A nanobody against a Nocardia PemK-like, MazF-like toxin

This site puts charged and greasy groups side by side. Aspartates in its loops need polar partners or water, while nonpolar side chains from nearby strands and a helix offer surface to bury. A binder has to cover the second kind without stranding the first. The target is a PemK-like, MazF-like toxin of a type II toxin-antitoxin system from Nocardia, possibly one domain of it, and the binder is a 118-residue nanobody. Every structure and binding call here is computed, not measured.

Target sequence: MKTFTTAKNVWLAVGQLWTDIYRDGTRVLLVTDFAEPTTDAKGRARCQVSYRVVVRDGAQTTSARVQRIDADRLADPKLYALVTDPKLLAWVRGVQA

Starting nanobody: EVQLVESGGGLVQPGGSLRLSCAASDYTLSTYAVGWYRQAPGKGREFVAAITRRGITLYADSVKGRFTISRDNSKNTVYLQMNSLRAEDTAVYYCAAKRHLFTDKAYWGQGTQVTVSS

Predicted structure:
């Protein structure tokens, strides 16, 4: 399973669900991949995180569109939070195969 | 500290309607997302419906088309209108106020009983 840990010790992993708290929590992002980490000019590890939006504006979506976000931005507690409500996790997943 | 009070529960026949209210007693509910959850005897608590601060609504599949969540910030109250009630809707209904809808931290009310009995 691919993972990345930010310089502020936030652990990110494929399969995690994150919500955009700066937008009133109306999107849920599914982490799908990590790019190869790079090093910035100050020696800090950087990583682009691949994700799909699986909830938008109150509705589940099946969009296959892959988007990317810097790991430090996804891990910013002013912008995003991990989905942790177990009752809503089942709803977010939407599909019981 | 957030104090939530649910009201409007009761006994109703299948096909009937009830309107639940969730009110905060000592601060402004408009700065929170609010969700309704229910717990039937012998089962875990499950998600029913939610409304964000800006009014975006979410519904469990089992209640879509029958239940409507709304908020009236001037009355500091969130409502759950429940129509076409079924026996399977029998449960204690709880409201929860959350800073962020999908996180686990919430302020909970005491619950109100809804019983749908033929």
């Amino acid at each position: 399973m691919k993972t990345f840990t930010t310089a502020k010790n936030v652990w990110l992993a494929v399969g995690q669900l994150w919500t955009d708290i700066y937008r009133d929590g109306t999107r849920v992002l599914l982490v799908t991949d990590f790019a190869e980490p790079t090093t910035d000019a100050k020696g800090r590890a950087r990583c682009q995180v691949s994700y799909r939006v699986v909830v938008r504006d109150g509705a589940q979506t099946t969009s296959a569109r892959v988007q990317r976000i810097d790991a430090d931005r996804l891990a910013d507690p002013k912008l995003y939070a991990l989905v942790t409500d177990p009752k809503l996790l089942a709803w977010v997943r939407g599909v019981q195969a | 500290e957030v104090q939530l009070v649910e009201s409007g529960g009761g006994l109703v026949q299948p096909g009937g309607s009830l309107r639940l209210s969730c009110a905060a007693s000592d601060y402004t509910l408009s700065t929170y997302a609010v969700g309704w959850y229910r717990q039937a005897p012998g089962k875990g608590r499950e998600f029913v419906a939610a409304i964000t601060r800006r009014g975006i609504t979410l519904y469990a599949d089992s209640v879509k088309g029958r239940f409507t969540i709304s908020r009236d910030n001037s009355k500091n109250t969130v409502y759950l209108q429940m129509n076409s009630l079924r026996a399977e809707d029998t449960a204690v209904y709880y409201c929860a106020a959350k800073r962020h809808l999908f996180t686990d931290k919430a302020y909970w009310g005491q619950g109100t009983q809804v019983t749908v009995s033929s």

Numbering is sequential along each chain and follows no antibody scheme. In the starting model, the binder's CDR2 meets target D24, T26, D57, G58 and W91. CDR3 sets F102 among nonpolar target side chains and pairs K98 with target D85. Framework residues Y37, R45 and F47 lie against target K87. All mutations are in the binder, and each trial is made from and compared with the incumbent, the best design so far.

Trial 1 is I56->L/Y59->G/K98->Y, and its predicted affinity is compromised. In the incumbent's CDR2, I56 rests against target T26 and D57, and the backbone of Y59 hydrogen-bonds to target W91. The variant has no reliable placement on the target. Tyrosine cannot reproduce the salt bridge from K98 to target D85, and glycine may loosen the backbone at 59, but the three effects cannot be separated.

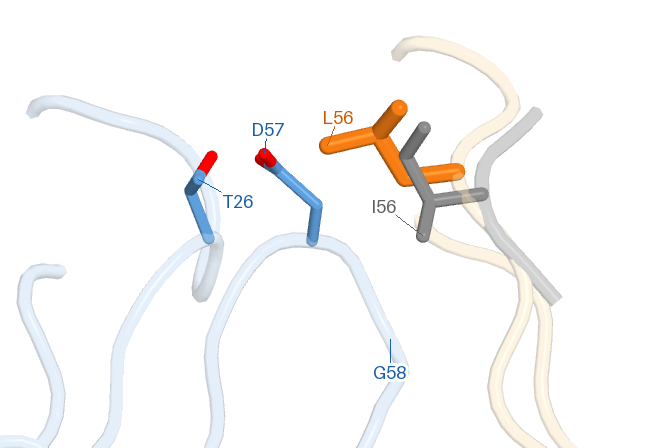
I56->L near target T26, D57 and G58, with the old side chain gray, the new one orange and target residues blue. Throughout, dashed lines are the polar contacts of just the one model drawn; some don't hold up in repeat predictions, and the text doesn't count them.

For trial 2, I56->P/T57->K, the computed binding call is weakened relative to the incumbent. Binder T57 only grazes target G58, whereas I56 makes steady contacts, and the new complex is too uncertain to read. Proline removes a backbone NH and restricts the chain, which could distort CDR2, though the lysine may also contribute.

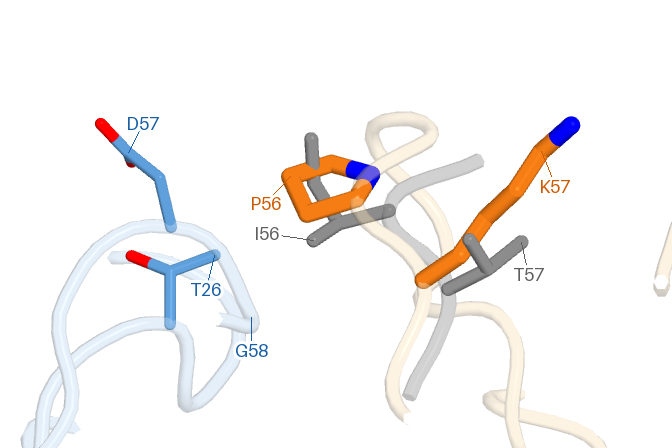
I56->P/T57->K beside target T26, D57 and G58.

In trial 3, H100->M/L101->H/T103->V appears in the model to leave the binder far worse at binding. In CDR3, H100 lies against target I21 and L101 against target L88, while T103 brushes target A81, L82, T84 and D85. No dependable pose emerges. Putting polar histidine in place of a leucine-leucine contact is one plausible cost among the three.

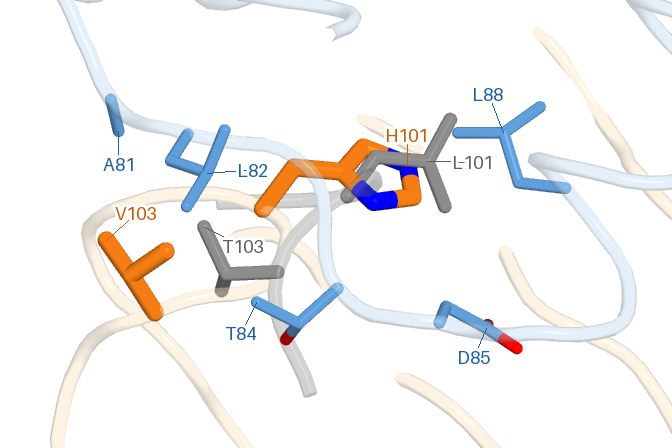
T103->V and L101->H with target A81, L82, T84, D85 and L88.

Once trial 4 introduces I56->S, the binder is expected to hold the target more loosely. The model no longer settles on a binding geometry. This lone change suggests that position 56 needs nonpolar bulk against target T26 and D57, which a small hydroxyl side chain cannot supply.

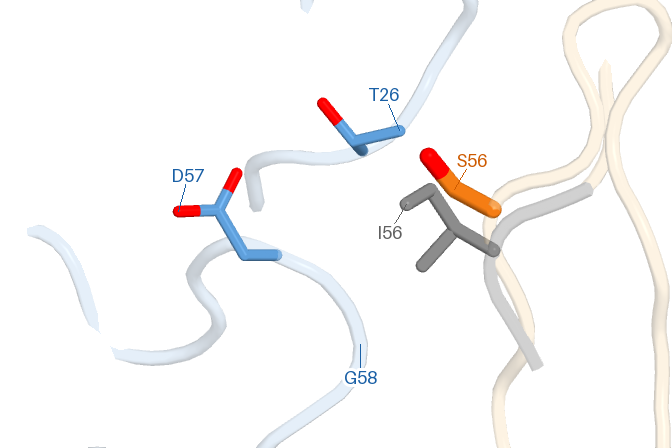
I56->S near target T26, D57 and G58.

Trial 5 is T103->R, and predicted affinity improves. Where threonine only skims the surface, arginine lies against target A81 and hydrogen-bonds to the backbone of target L82. Its length and its hydrogen-bond donors probably turn a marginal CDR3 position into a useful one. This design becomes the incumbent.

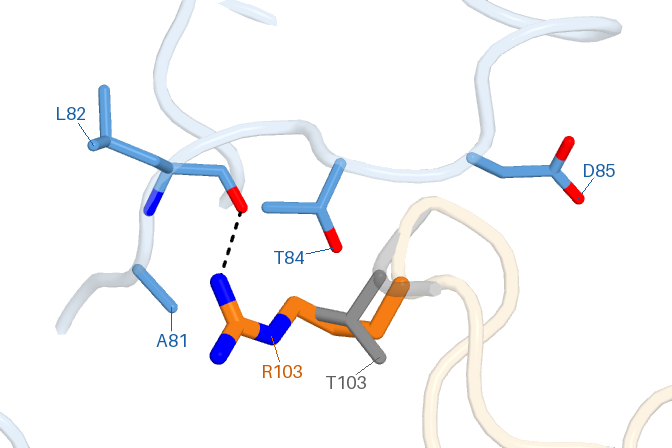
T103->R with target A81, L82, T84 and D85.

For trial 6, R53->Y/F102->N, the computed call is sharply weakened. In the incumbent, R53 of CDR2 forms a salt bridge with target D24. F102 nestles among target T19, V28, V83, L88, W91 and V92, and its backbone hydrogen-bonds to those of target T84 and D85. The variant, which cannot be placed with confidence, gives up both a charge and a large nonpolar ring, and either loss could matter.

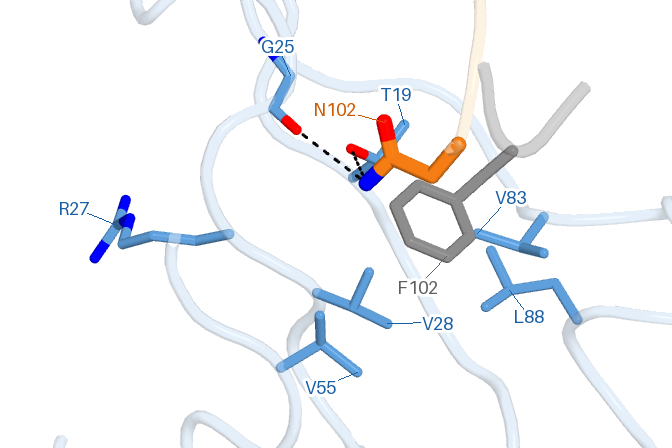
F102->N with target T19, V28, V83 and L88 among the residues drawn.

In trial 7, R53->W/L101->H/F102->I leaves the modelled binder much worse at binding, again without a trustworthy pose. Isoleucine keeps position 102 nonpolar but lacks the reach and flat face of phenylalanine. Since the charge at 53 and the leucine facing target L88 go too, this is no clean test of shape.

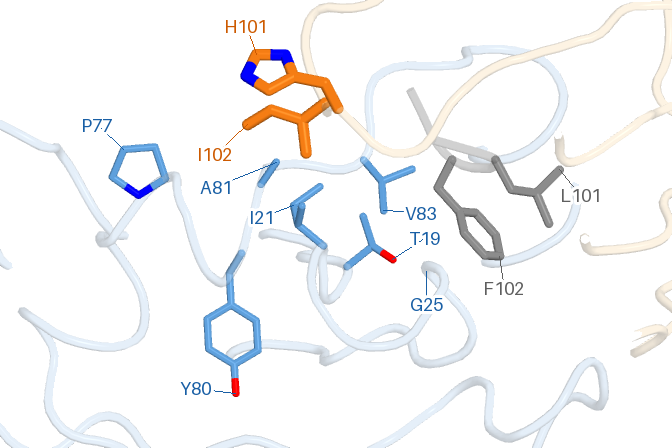
F102->I and L101->H laid onto the earlier design's pose, with target T19, I21, A81 and V83.

Once trial 8 brings in I56->V/Y59->F, the binder is predicted to bind more tightly. Valine keeps the contacts with target T26 and D57, consistent with a need for nonpolar bulk there. F59 keeps the backbone hydrogen bond to target W91, while binder R53 loses some packing against target D24. These contacts do not explain the gain, and neither mutation can claim it alone. Both are carried forward.

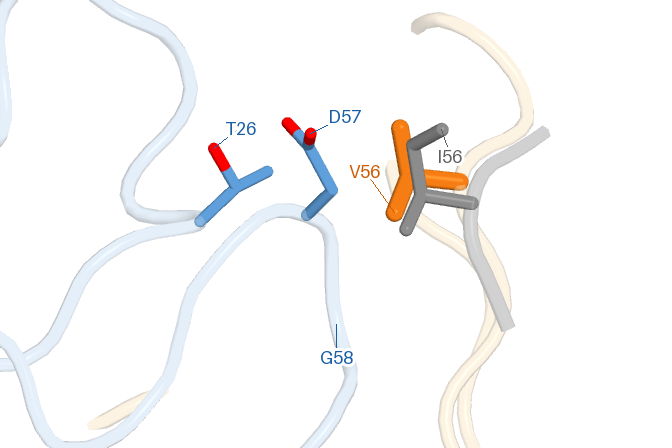
I56->V beside target T26, D57 and G58.

Trial 9 is L58->F, and predicted affinity is severely compromised. The CDR2 phenylalanine touches target G58 and W91 just as leucine does, but binder T52 no longer lies snugly against target D24. The larger ring may disturb the neighboring part of the loop in this background, although that is a small visible change for so large a drop.

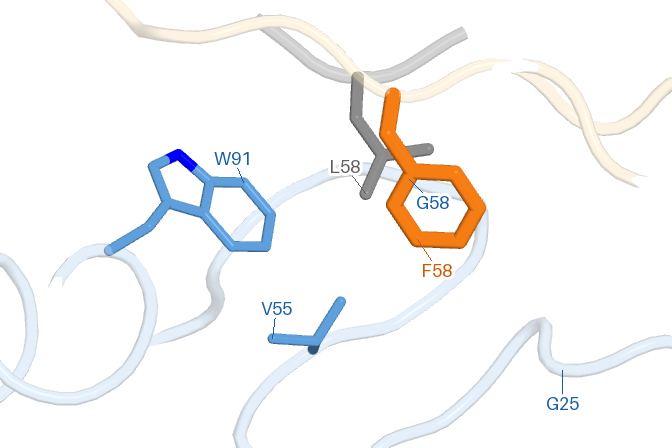
L58->F with target G25, V55, G58 and W91.

For trial 10, T52->I/F102->Y/D104->E, the computed call is weakened. Isoleucine still touches target D24 but has no hydroxyl to hydrogen-bond with it. Y102 keeps the backbone bonds and most nonpolar neighbors, yet loses target W91. E104 keeps its backbone bond to target T84, shifts its packing to target P86 and no longer crowds the like charge of target D85. Binder F47 also loses target K87, and binder V56 loses target T26. Together the losses seem to outweigh any relief of repulsion.

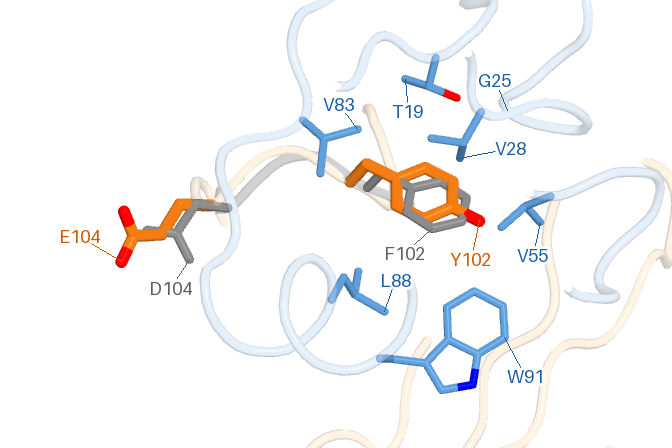
F102->Y and D104->E with target T19, V28, V83, L88 and W91 among the residues drawn.

In trial 11, R54->G appears in the model to leave the binder better at binding. This CDR2 arginine has packing and a salt bridge with target D24 in the incumbent. Glycine retains only the backbone hydrogen bond, and the salt bridge from binder R53 disappears too. The contacts therefore do not account for the result, but glycine may let the loop turn with less strain. G54 joins the incumbent.

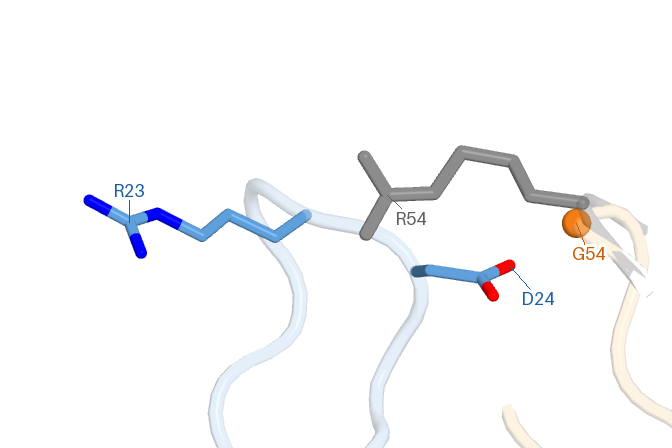
R54->G next to target R23 and D24.

Once trial 12 introduces T52->R/D104->R, the binder is expected to bind far more loosely. Both arginines look complementary on paper, since T52 hydrogen-bonds to target D24 and D104 sits near target D85. Yet no credible complex forms. T52 is tucked against target D24 and T26, where arginine may not fit, although the change at 104 could share the blame.

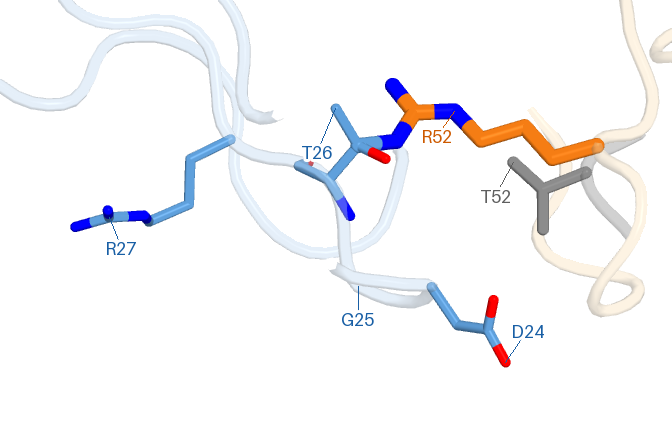
T52->R with target D24, G25, T26 and R27.

Trial 13 is L58->N, and predicted affinity falls steeply. Leucine covers target G58 and W91, and with asparagine the pose becomes uncertain. An amide is probably costly to strip of water against the tryptophan, which suggests that position 58 should stay nonpolar.

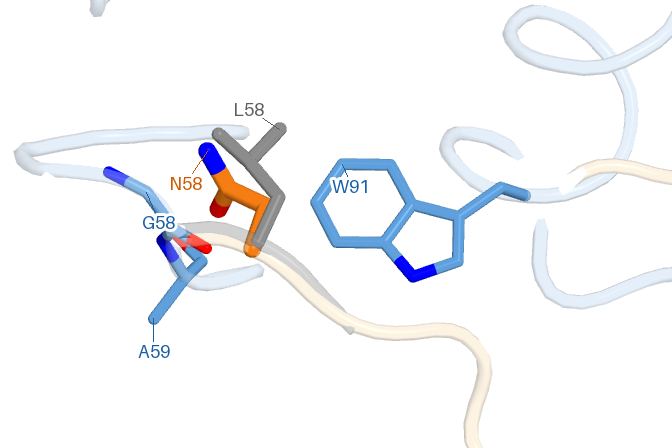
L58->N laid onto the earlier design's pose, near target G58, A59 and W91.

For trial 14, V56->I/L58->F/K105->S, the computed call is greatly weakened. I56 keeps target T26 and D57, F58 adds target V55 to G58 and W91, and binder R53 regains its salt bridge with target D24. Position 105 in CDR3 makes no lasting contact before or after. The added contacts offer no explanation, though this is the second large drop with F58 alongside binder T52.

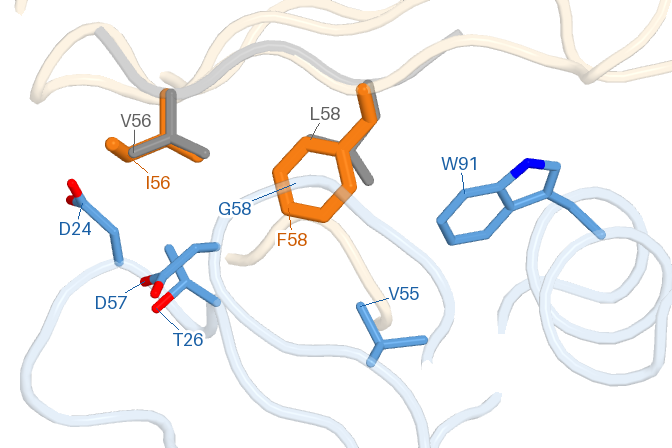
V56->I and L58->F with target D24, T26, V55, D57, G58 and W91.

In trial 15, F59->L leaves the modelled binder far worse at binding. The backbone bond to target W91 survives and the salt bridge from binder R53 to target D24 returns, so the interface contacts do not reveal the cause. The aromatic ring may instead support CDR2 from within the nanobody.

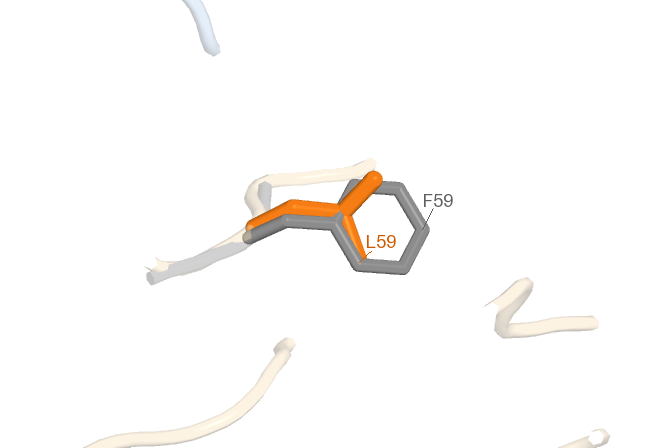
F59->L, with no target residue close enough to be drawn.

Once trial 16 introduces T52->V, the binder is predicted to bind much more weakly, and its placement becomes unreliable. Valine is nearly the shape of threonine, with a methyl in place of the hydroxyl. That points to the hydrogen bond with target D24 as the essential feature, in agreement with the isoleucine and arginine variants.

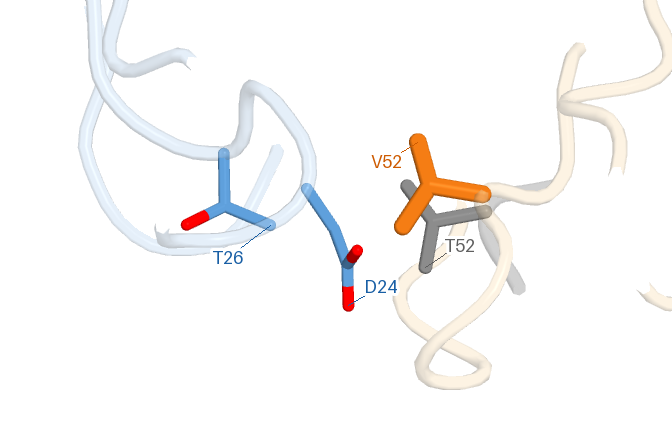
T52->V beside target D24 and T26.

Trial 17 is T52->S/V56->I/L58->F, and predicted affinity improves. Serine keeps the hydrogen bond to target D24 while shedding threonine's packing against target D24 and T26. I56 holds the same contacts as valine. F58 now reaches target T26 as well as G58 and W91, binder F102 also reaches T26, and binder R53 recovers its packing and salt bridge with target D24.

Trial 14 has the same residues at 56 and 58, so the difference lies in having S52, keeping K105, or both. A reasonable inference is that removing threonine's methyl makes room for the ring at 58, which would also fit trial 9. All three mutations are carried forward.

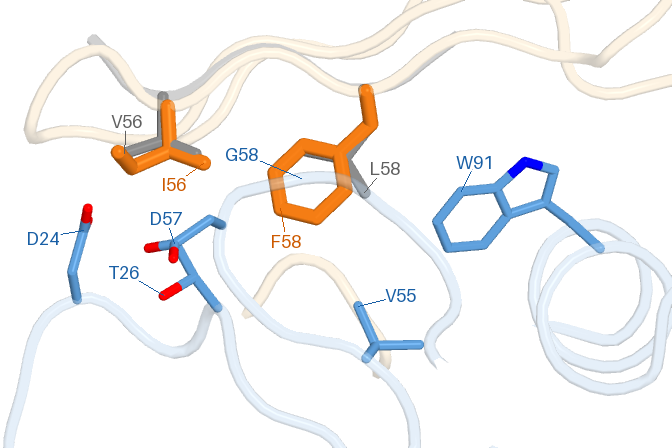
V56->I and L58->F with target D24, T26, V55, D57, G58 and W91.

For trial 18, T57->S/F58->A/F102->E, the computed call is heavily weakened, with no well-defined pose. Binder T57 has only a glancing contact to lose. Alanine, however, removes the ring covering target T26, G58 and W91, and glutamate brings a charge to the nonpolar pocket around position 102. Either could be enough.

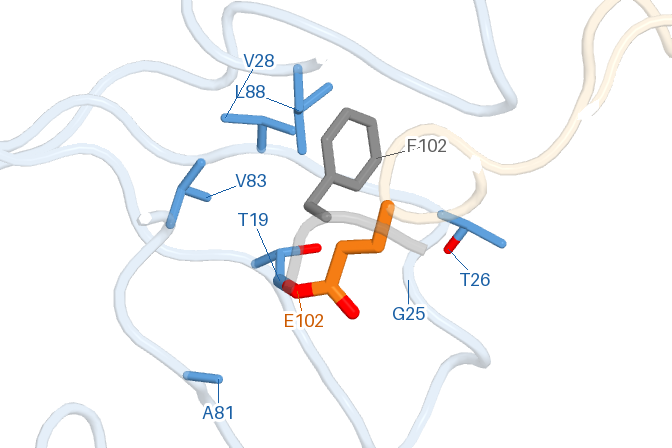
F102->E with target T19, T26, V28, V83 and L88 among the residues drawn.

In trial 19, S52->T/G54->N/R103->Y appears to leave the binder far worse at binding, and the model cannot position it dependably. Threonine restores the methyl suspected of conflicting with binder F58, and asparagine reduces backbone freedom beside target D24. Tyrosine may be unable to copy arginine's bond to the backbone of target L82. None of these is isolated.

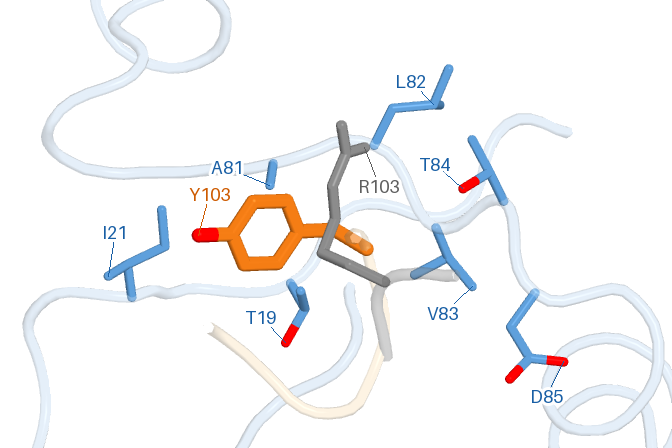
R103->Y with target A81, L82, V83, T84 and D85 among the residues drawn.

The best design overall is that of trial 17. It carries T52->S/R54->G/L58->F/Y59->F/T103->R, with position 56 back at isoleucine. Its interface is modelled with confidence, and its predicted binding is far better than that of the start.

Final nanobody: EVQLVESGGGLVQPGGSLRLSCAASDYTLSTYAVGWYRQAPGKGREFVAAISRGGITFFADSVKGRFTISRDNSKNTVYLQMNSLRAEDTAVYYCAAKRHLFRDKAYWGQGTQVTVSS

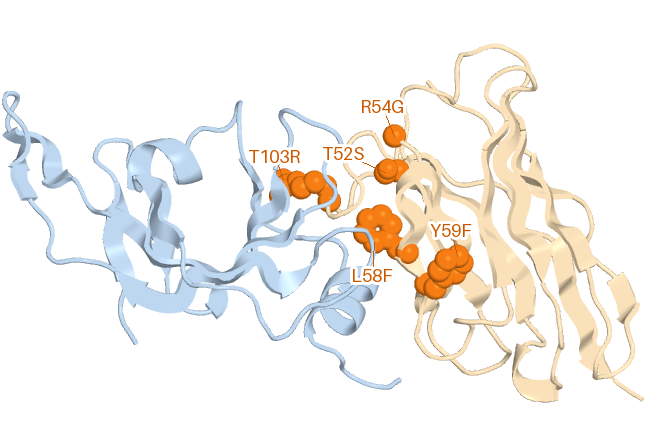
The whole final complex, with the target pale blue, the binder pale orange and side chains that differ from the start as orange spheres.

The predictions favor a nonpolar center with well-placed polar contacts around it. Binder F102 fills the patch around target V28, V83, L88 and W91 while bonding to the backbone of target T84 and D85. Every replacement fares worse, though always alongside other mutations. Next to it, arginine at binder 103 is favored for reaching target A81 and the L82 backbone. Binder K98 and the framework contacts with target D85 and K87 persist, but are not tested individually.

In CDR2, the models favor a small hydroxyl at 52 for target D24, with arginine retained at 53 and glycine at 54. They prefer a branched nonpolar residue at 56 and an aromatic one at 59. Position 58 needs a nonpolar side chain against target W91, and phenylalanine succeeds there only in the design with S52. The predictions argue against losing the hydroxyl at 52, placing small or polar residues at 56, 58 or 102, and assuming that an extra salt bridge to target D24 makes a better design.